The starting design was a 64-residue minibinder with two helices, directed against the chi subunit of DNA polymerase III from Pseudomonadota. It had no reliably predicted position on the target. All structures and effects on binding reported here were computed, not measured.

Target: MAAVRIDFYVLEANATDGRLRLACKIIDRAYRSGHSVYLWTRDDQESGLLDDLLWTFSQSSFIPHVRNNGNSDLTAPVRIGHHPPQSGSAEVVVSVADQPVEDYSNFVRIAEVVGFDEIEKQSGRSRFKFYRDQGLELETHRITL

Starting design: MTKKEYEELMRIFTKEFGEYATYILQAAKKYGASDEEIREIRRHLKKQWEISEKPLNKLRKKVR

This is the structural model for those sequences.
């Protein structure tokens, strides 16, 4: 029986807005594969930054998305919000938040983005440990933008 | 309409619009549009998205 797939994407070098740009690339790949995505951000300000960045980060793709402001029932392929992912909101979670997805069994895949600096690496290790302690299979991808 | 039917309508719209827009950007780049021209085309596609979504959002009020 297949369990949820947990992928960690770890930045190997500092880059301008690297954590956010990496998230956009992961979302683009998931969207192109036909998956619905919830992008979990740390706060409303970060949701706004990613909303804008998703419109412009790639010259060769257009990713329809909506900001989840608490009253959106729209069926967009990508939804952005700072509240913990809820059951039925998407097939895939892409997380730039600093806590693990506690209800991980509701999703097909969780992509955890880990930024370059030490605070990000500490958060990443904590989130990794959470999933490992649940007995989940984890994959780690080291990324240079 | 039902909630499921509305969700299917929006899934079709967002999928088809996304594919259409991506194709236009890729073709423009392939056939020599400059970075600035690509940015202008993207701004136009975003506006088209916003205009097209609006009447579909109104249909949500018919969901039972």
């Amino acid at each position: 029986m297949a369990a949820v797939r947990i992928d960690f994407y770890v930045l190997e070098a500092n880059a301008t807005d690297g954590r956010l740009r990496l998230a956009c690339k992961i979302i683009d790949r998931a969207y192109r594969s036909g998956h619905s995505v919830y992008l979990w951000t740390r706060d409303d300000q970060e949701s706004g930054l990613l909303d804008d960045l998703l419109w412009t980060f790639s010259q060769s793709s257009f990713i329809p998305h909506v900001r989840n402001n608490g009253n959106s029932d729209l069926t967009a392929p990508v939804r952005i919000g700072h509240h913990p992912p809820q059951s039925g909101s998407a097939e895939v979670v892409v997380s730039v938040a600093d806590q693990p997805v506690e209800d991980y069994s509701n999703f097909v895949r969780i992509a955890e983005v880990v930024g370059f600096d030490e605070i990000e690496k500490q958060s990443g290790r904590s989130r990794f440990k959470f999933y490992r302690d649940q007995g989940l299979e984890l994959e780690t991808h080291r990324i240079t933008l | 309409m039902t909630k499921k039917e509305y969700e299917e309508l929006m899934r079709i719209f967002t999928k088809e619009f996304g594919e259409y827009a991506t194709y236009i950007l890729q073709a423009a780049k392939k056939y020599g549009a400059s970075d600035e021209e690509i940015r202008e085309i993207r701004r136009h596609l975003k506006k088209q998205w916003e205009i097209s979504e609006k009447p579909l959002n109104k249909l949500r009020k018919k969901v039972r």

Each trial was compared with the parent, the best design up to that point. All mutations were in the binder.

## Trial 1

Phe17 to His in the first helix and Arg60 to Gln in the second were together predicted to be deleterious. Neither parent nor variant had a well-defined binding mode, so no contact explained the difference.

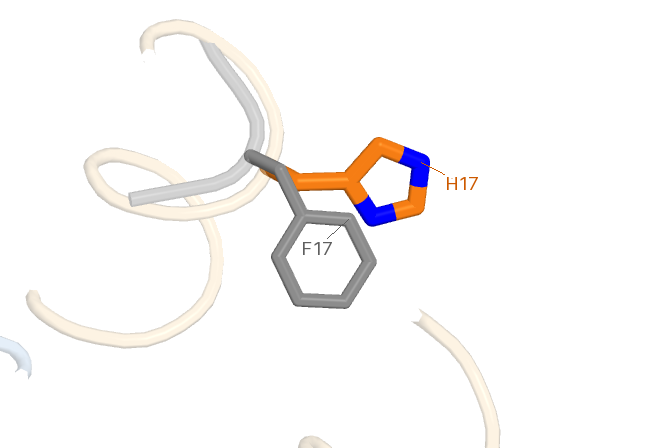
Phe17 to His, with no target residue near enough to draw; close-ups show old side chains in gray, new ones in orange and target residues in blue. Only one of the repeated predictions is pictured each time, with dashes for its possible hydrogen bonds; the discussion ignores those that don't recur across predictions.

## Trial 2

With Thr14 to Tyr and Trp49 to Phe, predicted affinity increased greatly. A defined binding mode emerged: Tyr14 lay against the target's Thr75, Ala76 and Pro77, and Phe49 against its Trp55, Phe62 and Pro64. Tyrosine offered the loop a broad face that threonine lacked, and phenylalanine may have fitted the hydrophobic patch better than the bulkier tryptophan. Their contributions were not separable, and both entered the new parent.

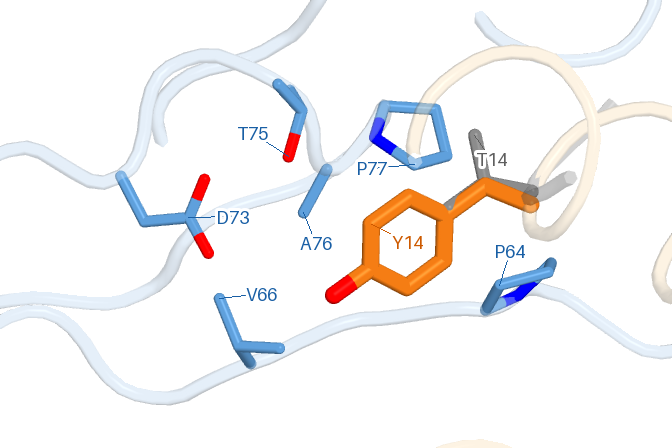
Thr14 to Tyr beside target Asp73, Thr75, Ala76 and Pro77.

## Trial 3

Phe17 to Tyr with Gly18 to Asp was predicted to be strongly deleterious, and the binder could no longer be placed reliably. In the parent, Phe17 rested on target Phe62, while Gly18 grazed the target's Tyr31, Phe62 and Pro64. A hydroxyl or carboxylate may have been costly to bury there.

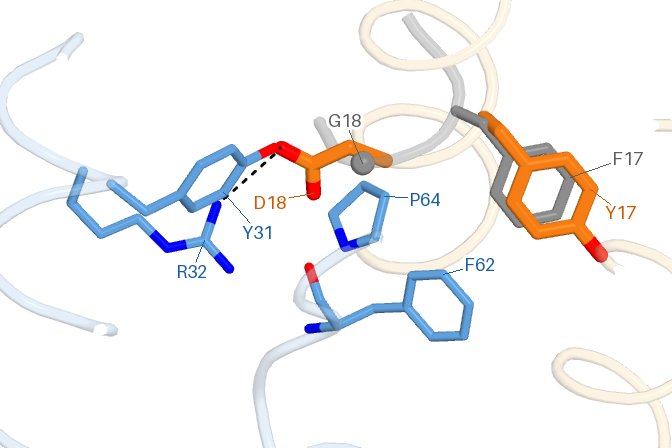
Gly18 to Asp and Phe17 to Tyr near target Tyr31, Phe62 and Pro64.

## Trial 4

After Ala21 to Ile and Leu25 to Lys, the modelled interface deteriorated sharply and lost its defined arrangement. Ala21 had sat against target Phe62, and Leu25 had skimmed the target loop from Gln59 to Phe62. Crowding by isoleucine or burial of the lysine charge could have been responsible.

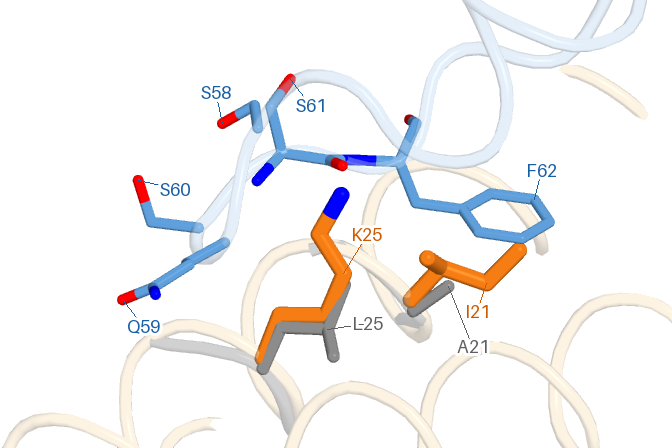
Leu25 to Lys and Ala21 to Ile, overlaid on the parent complex near target Ser58 to Phe62.

## Trial 5

Predicted affinity decreased with Thr22 to Tyr, Ile38 to Gln and Leu45 to Trp. Tyr22 leaned on target Arg32 but gave up threonine's hydrogen bond to the target Phe62 backbone. Gln38 and Trp45 kept their predecessors' contacts with target Gln59 and Phe62, respectively. Binder Lys29 also lost its hydrogen bond to target Gln59, and a new salt bridge from binder Arg60 to target Asp73 apparently did not compensate.

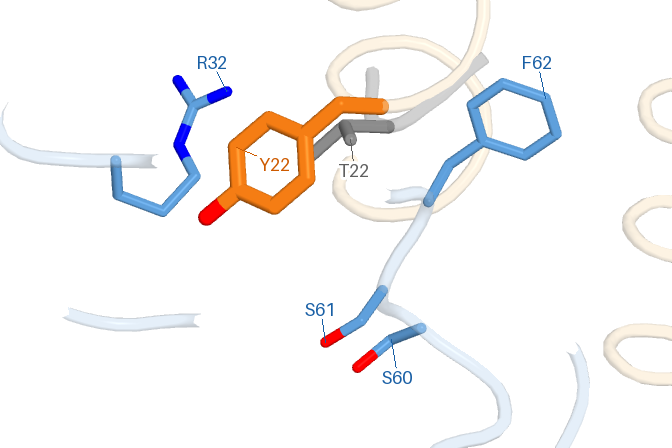
Thr22 to Tyr near target Arg32, Ser60, Ser61 and Phe62.

## Trial 6

Combining Ala21 to Leu, Leu25 to Lys and Phe49 to Gln caused a large decrease in predicted affinity, leaving no dependable binding mode. Glutamine removed the ring that had covered target Trp55, Phe62 and Pro64. However, added bulk at 21 and lysine at 25 had already accompanied a similar loss without that change.

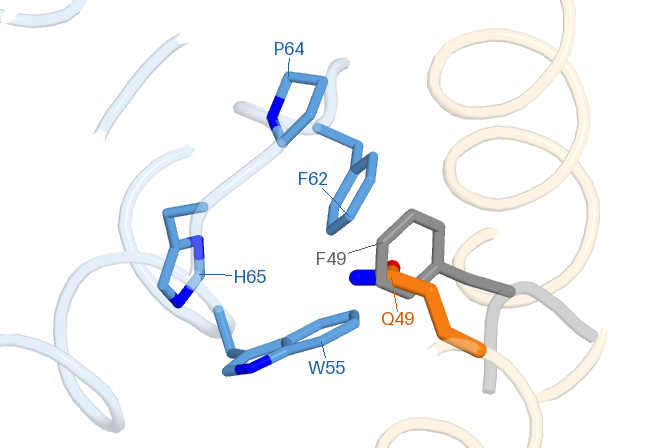
Phe49 to Gln facing target Trp55, Phe62, Pro64 and His65.

## Trial 7

Leu25 to Ile and Phe49 to Arg were jointly predicted to be highly deleterious, and the binder's placement became uncertain. The isoleucine substitution beside the target's Gln59 loop was conservative, so the likelier cause was a charged side chain replacing the ring on the hydrophobic patch.

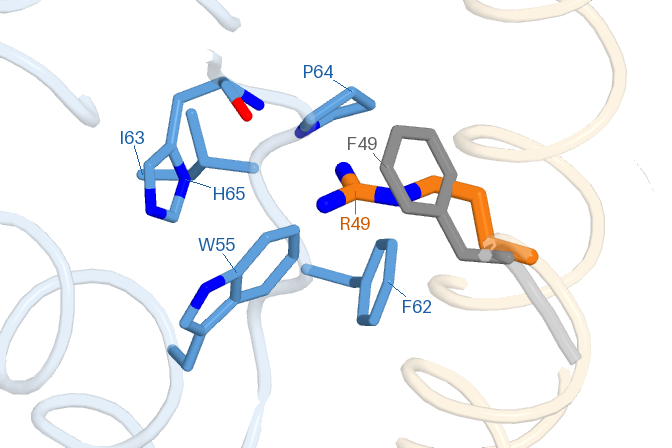
Phe49 to Arg, overlaid on the parent complex near target Trp55, Phe62 and Pro64.

## Trial 8

The modelled interface deteriorated severely with Tyr14 to Lys and Gly18 to Val, and no clear docking position remained. Lysine lacked the flat face that tyrosine had laid on target Thr75 to Pro77. Valine added bulk near target Phe62 and Pro64, where there may have been little room.

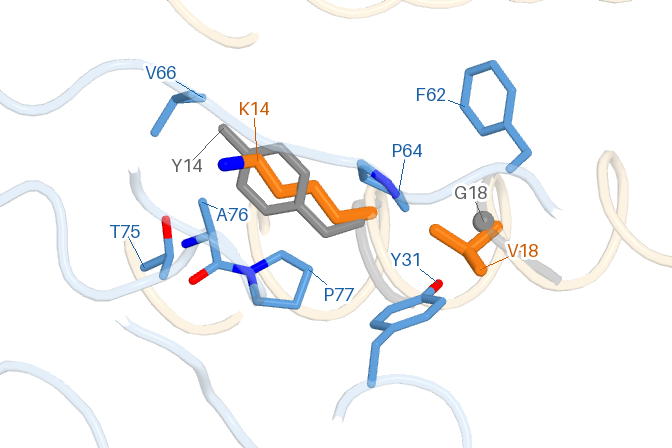
Tyr14 to Lys and Gly18 to Val, overlaid on the parent complex near target Phe62, Pro64 and Thr75 to Pro77.

## Trial 9

Thr22 to Asp, Lys29 to Ile and Glu53 to Leu were together predicted to be beneficial. Asp22 kept the hydrogen bond to the target Phe62 backbone and added a salt bridge with target Arg32. Ile29 traded lysine's hydrogen bond to target Gln59 for contact with Ser60, while Leu53, like the glutamate, only brushed target Val66. Binder Arg42 gained hydrogen bonds to the target backbone at Gln59 and Ser61. No mutation could be credited alone, and all three were carried forward.

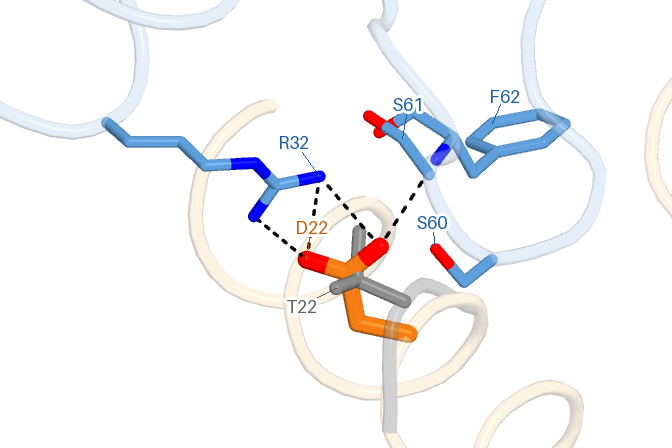
Thr22 to Asp near target Arg32, Ser60, Ser61 and Phe62.

## Trial 10

With Tyr14 to His and Arg39 to Trp, predicted affinity decreased steeply and the complex became ill-defined. Arg39 had made only glancing contact with target Gln59. The smaller, more polar histidine may have covered target Thr75 to Pro77 poorly, although interference from tryptophan was not excluded.

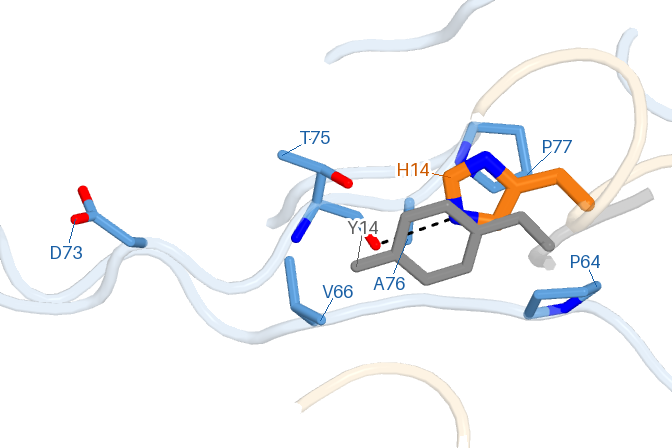
Tyr14 to His beside target Asp73, Thr75, Ala76 and Pro77.

## Trial 11

Asp22 to Thr with Arg42 to Lys was predicted to be roughly neutral. Thr22 lost the salt bridge to target Arg32 and the backbone hydrogen bond. Lys42 preserved arginine's hydrogen bonds to the target backbone at Trp55, Ser58 and Ser61, but not Gln59. New packing of binder Leu25 on target Phe62 and binder Ile29 on target Gln59 may have offset these losses. The parent was retained.

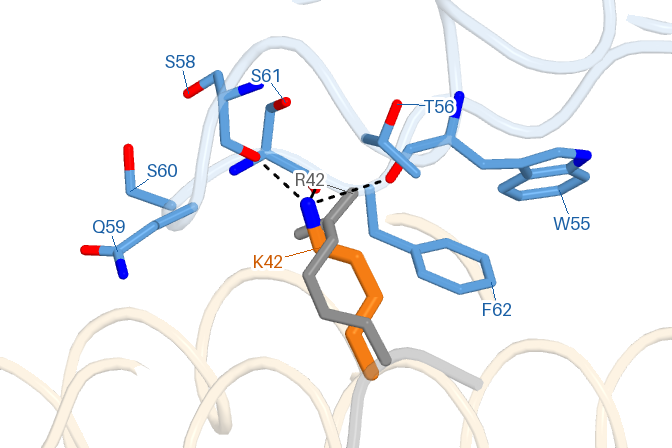
Arg42 to Lys beside target Trp55 and the Ser58 to Phe62 loop.

## Trial 12

Tyr14 to Val and Leu25 to His brought a large decrease in predicted affinity, with no trustworthy placement of the binder. Valine was probably too short to span target Thr75 to Pro77, and histidine put a polar ring near target Phe62. Either could have accounted for the result.

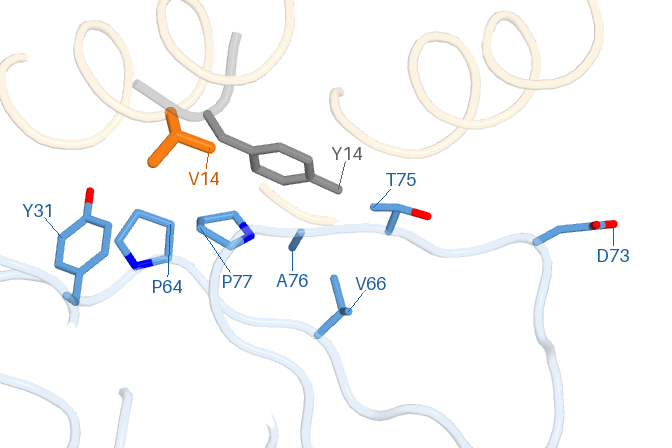
Tyr14 to Val near target Pro64, Val66 and Thr75 to Pro77.

## Trial 13

Following Glu7 to Asp and Ile38 to Tyr, the modelled interface deteriorated. The shorter Asp7 no longer held contact with target Thr75, and Tyr38 left target Gln59 to graze Thr56. The binder shifted, taking its Met10, Arg11 and Tyr14 off Thr75 as well. New contacts, including binder Tyr14 with target Pro64, seemingly did not make up the loss.

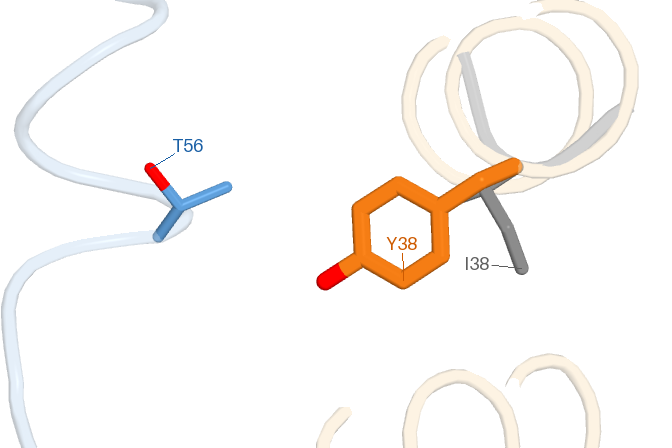
Ile38 to Tyr near target Thr56, with the parent overlaid on the variant complex.

## Trial 14

The pair Glu7 to Val and Leu45 to Ala was predicted to be strongly deleterious. The new residues still touched target Thr75 and Phe62, respectively, but binder Asp22 and Arg42 lost hydrogen bonds to the target backbone at Phe62 and Gln59. These changes only partly explained so large an effect; alanine may also have left a gap beside Phe62.

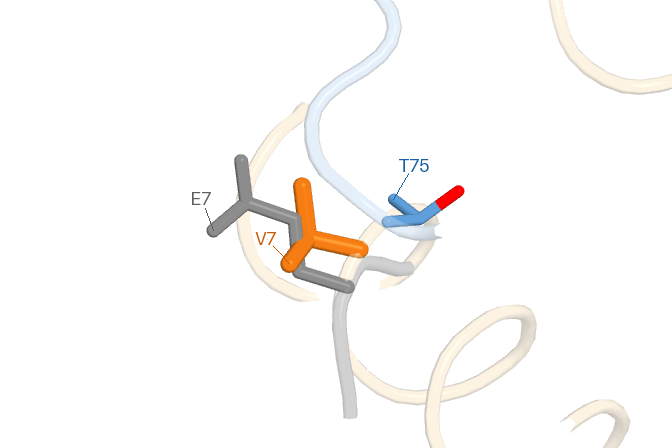
Glu7 to Val beside target Thr75.

## Trial 15

Predicted affinity decreased markedly with Gln26 to Arg, Ile29 to Lys and Arg42 to Ala. Arg26 gained a hydrogen bond to the target Gln59 backbone, but Lys29 lost isoleucine's contact with target Ser60. Ala42 could not replace arginine's hydrogen bonds to the target backbone, which had plausibly anchored the second helix. The binder moved, and its Glu7, Met10 and Arg11 left target Thr75.

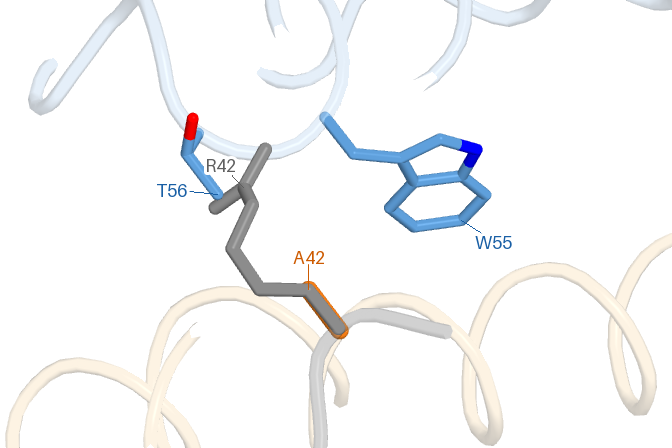
Arg42 to Ala near target Trp55 and Thr56, with the parent overlaid on the variant complex.

## Trial 16

With Asp22 to Thr and Arg42 to Gln, the modelled interface improved, and both were carried forward. Thr22 gave up the salt bridge but kept the hydrogen bond to the target Phe62 backbone. Gln42 retained only the backbone bond to target Ser58, while binder Gln26 gained one to target Ser60 and binder Ile29 reached target Gln59. Trial 11 differed only in having lysine at 42, so glutamine was favored over lysine, perhaps because it let the first helix settle against the loop.

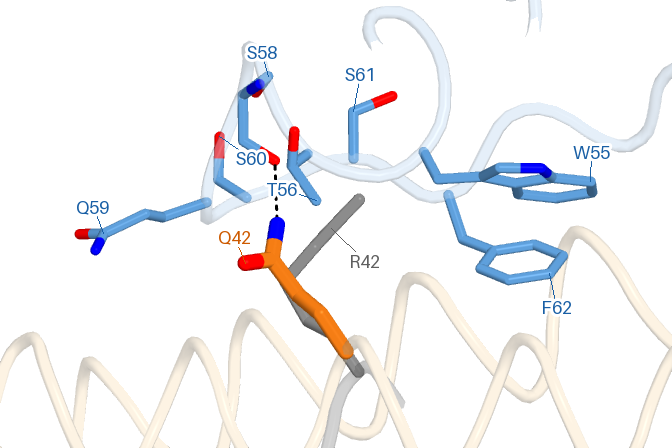
Arg42 to Gln beside target Trp55, Thr56 and the Ser58 to Phe62 loop.

## Trial 17

Ala21 to Gly and Tyr31 to Leu increased predicted affinity and were both kept. Gly21 had less contact with target Phe62 than alanine had, and binder position 31 made no stable target contact before or after. Elsewhere, the binder's Leu25 settled on target Ser60, its Asp35 hydrogen-bonded to target Gln59, and its Gln42 to the target Thr56 backbone. The effect was probably indirect, through closer seating or altered packing within the binder.

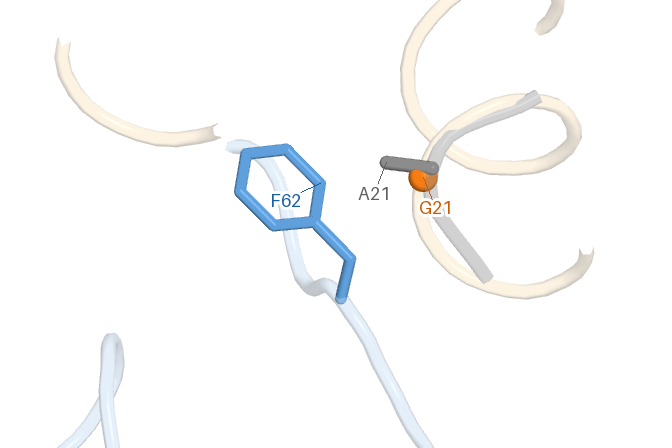
Ala21 to Gly beside target Phe62.

## Final design and target preferences

The variant from trial 17 was the best overall, with a confidently modelled interface and a large predicted gain over the start. It carried Tyr14, Gly21, Ile29, Leu31, Gln42, Phe49 and Leu53 in place of the original residues.

Final design: MTKKEYEELMRIFYKEFGEYGTYILQAAIKLGASDEEIREIQRHLKKQFEISLKPLNKLRKKVR

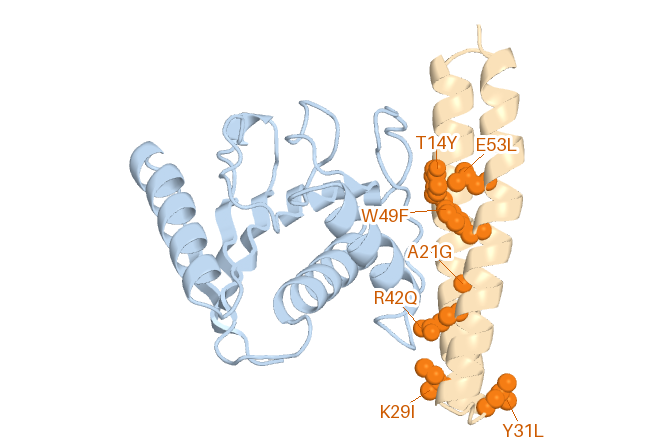
The final complex, with the target in pale blue, the binder in pale orange and side chains differing from the start as orange spheres.

Because mutations were always tried in groups, most preferences remained inferences. The predictions favored aromatic rings at two binder positions. Phe49 covered the target's Trp55, Phe62 and Pro64, with binder Phe17, Leu25 and Leu45 also surrounding Phe62. Tyr14 covered target Thr75 to Pro77 and hydrogen-bonded to Asp73, while binder Glu7, Met10 and Arg11 flanked Thr75.

Along the target's Thr56 to Phe62 stretch, the predictions favored hydrogen bonds to the backbone, supplied by binder Thr22, Gln26 and Gln42. Binder Ile29 and Ile38 added nonpolar contact with target Gln59, and binder Asp35 a hydrogen bond. A salt bridge to target Arg32 was dispensable.

The predictions argued against side chains larger than glycine at binder position 18 or alanine at 21, polar or charged residues at 25 and 49, replacement of Tyr14, and truncation to alanine at 42 or 45.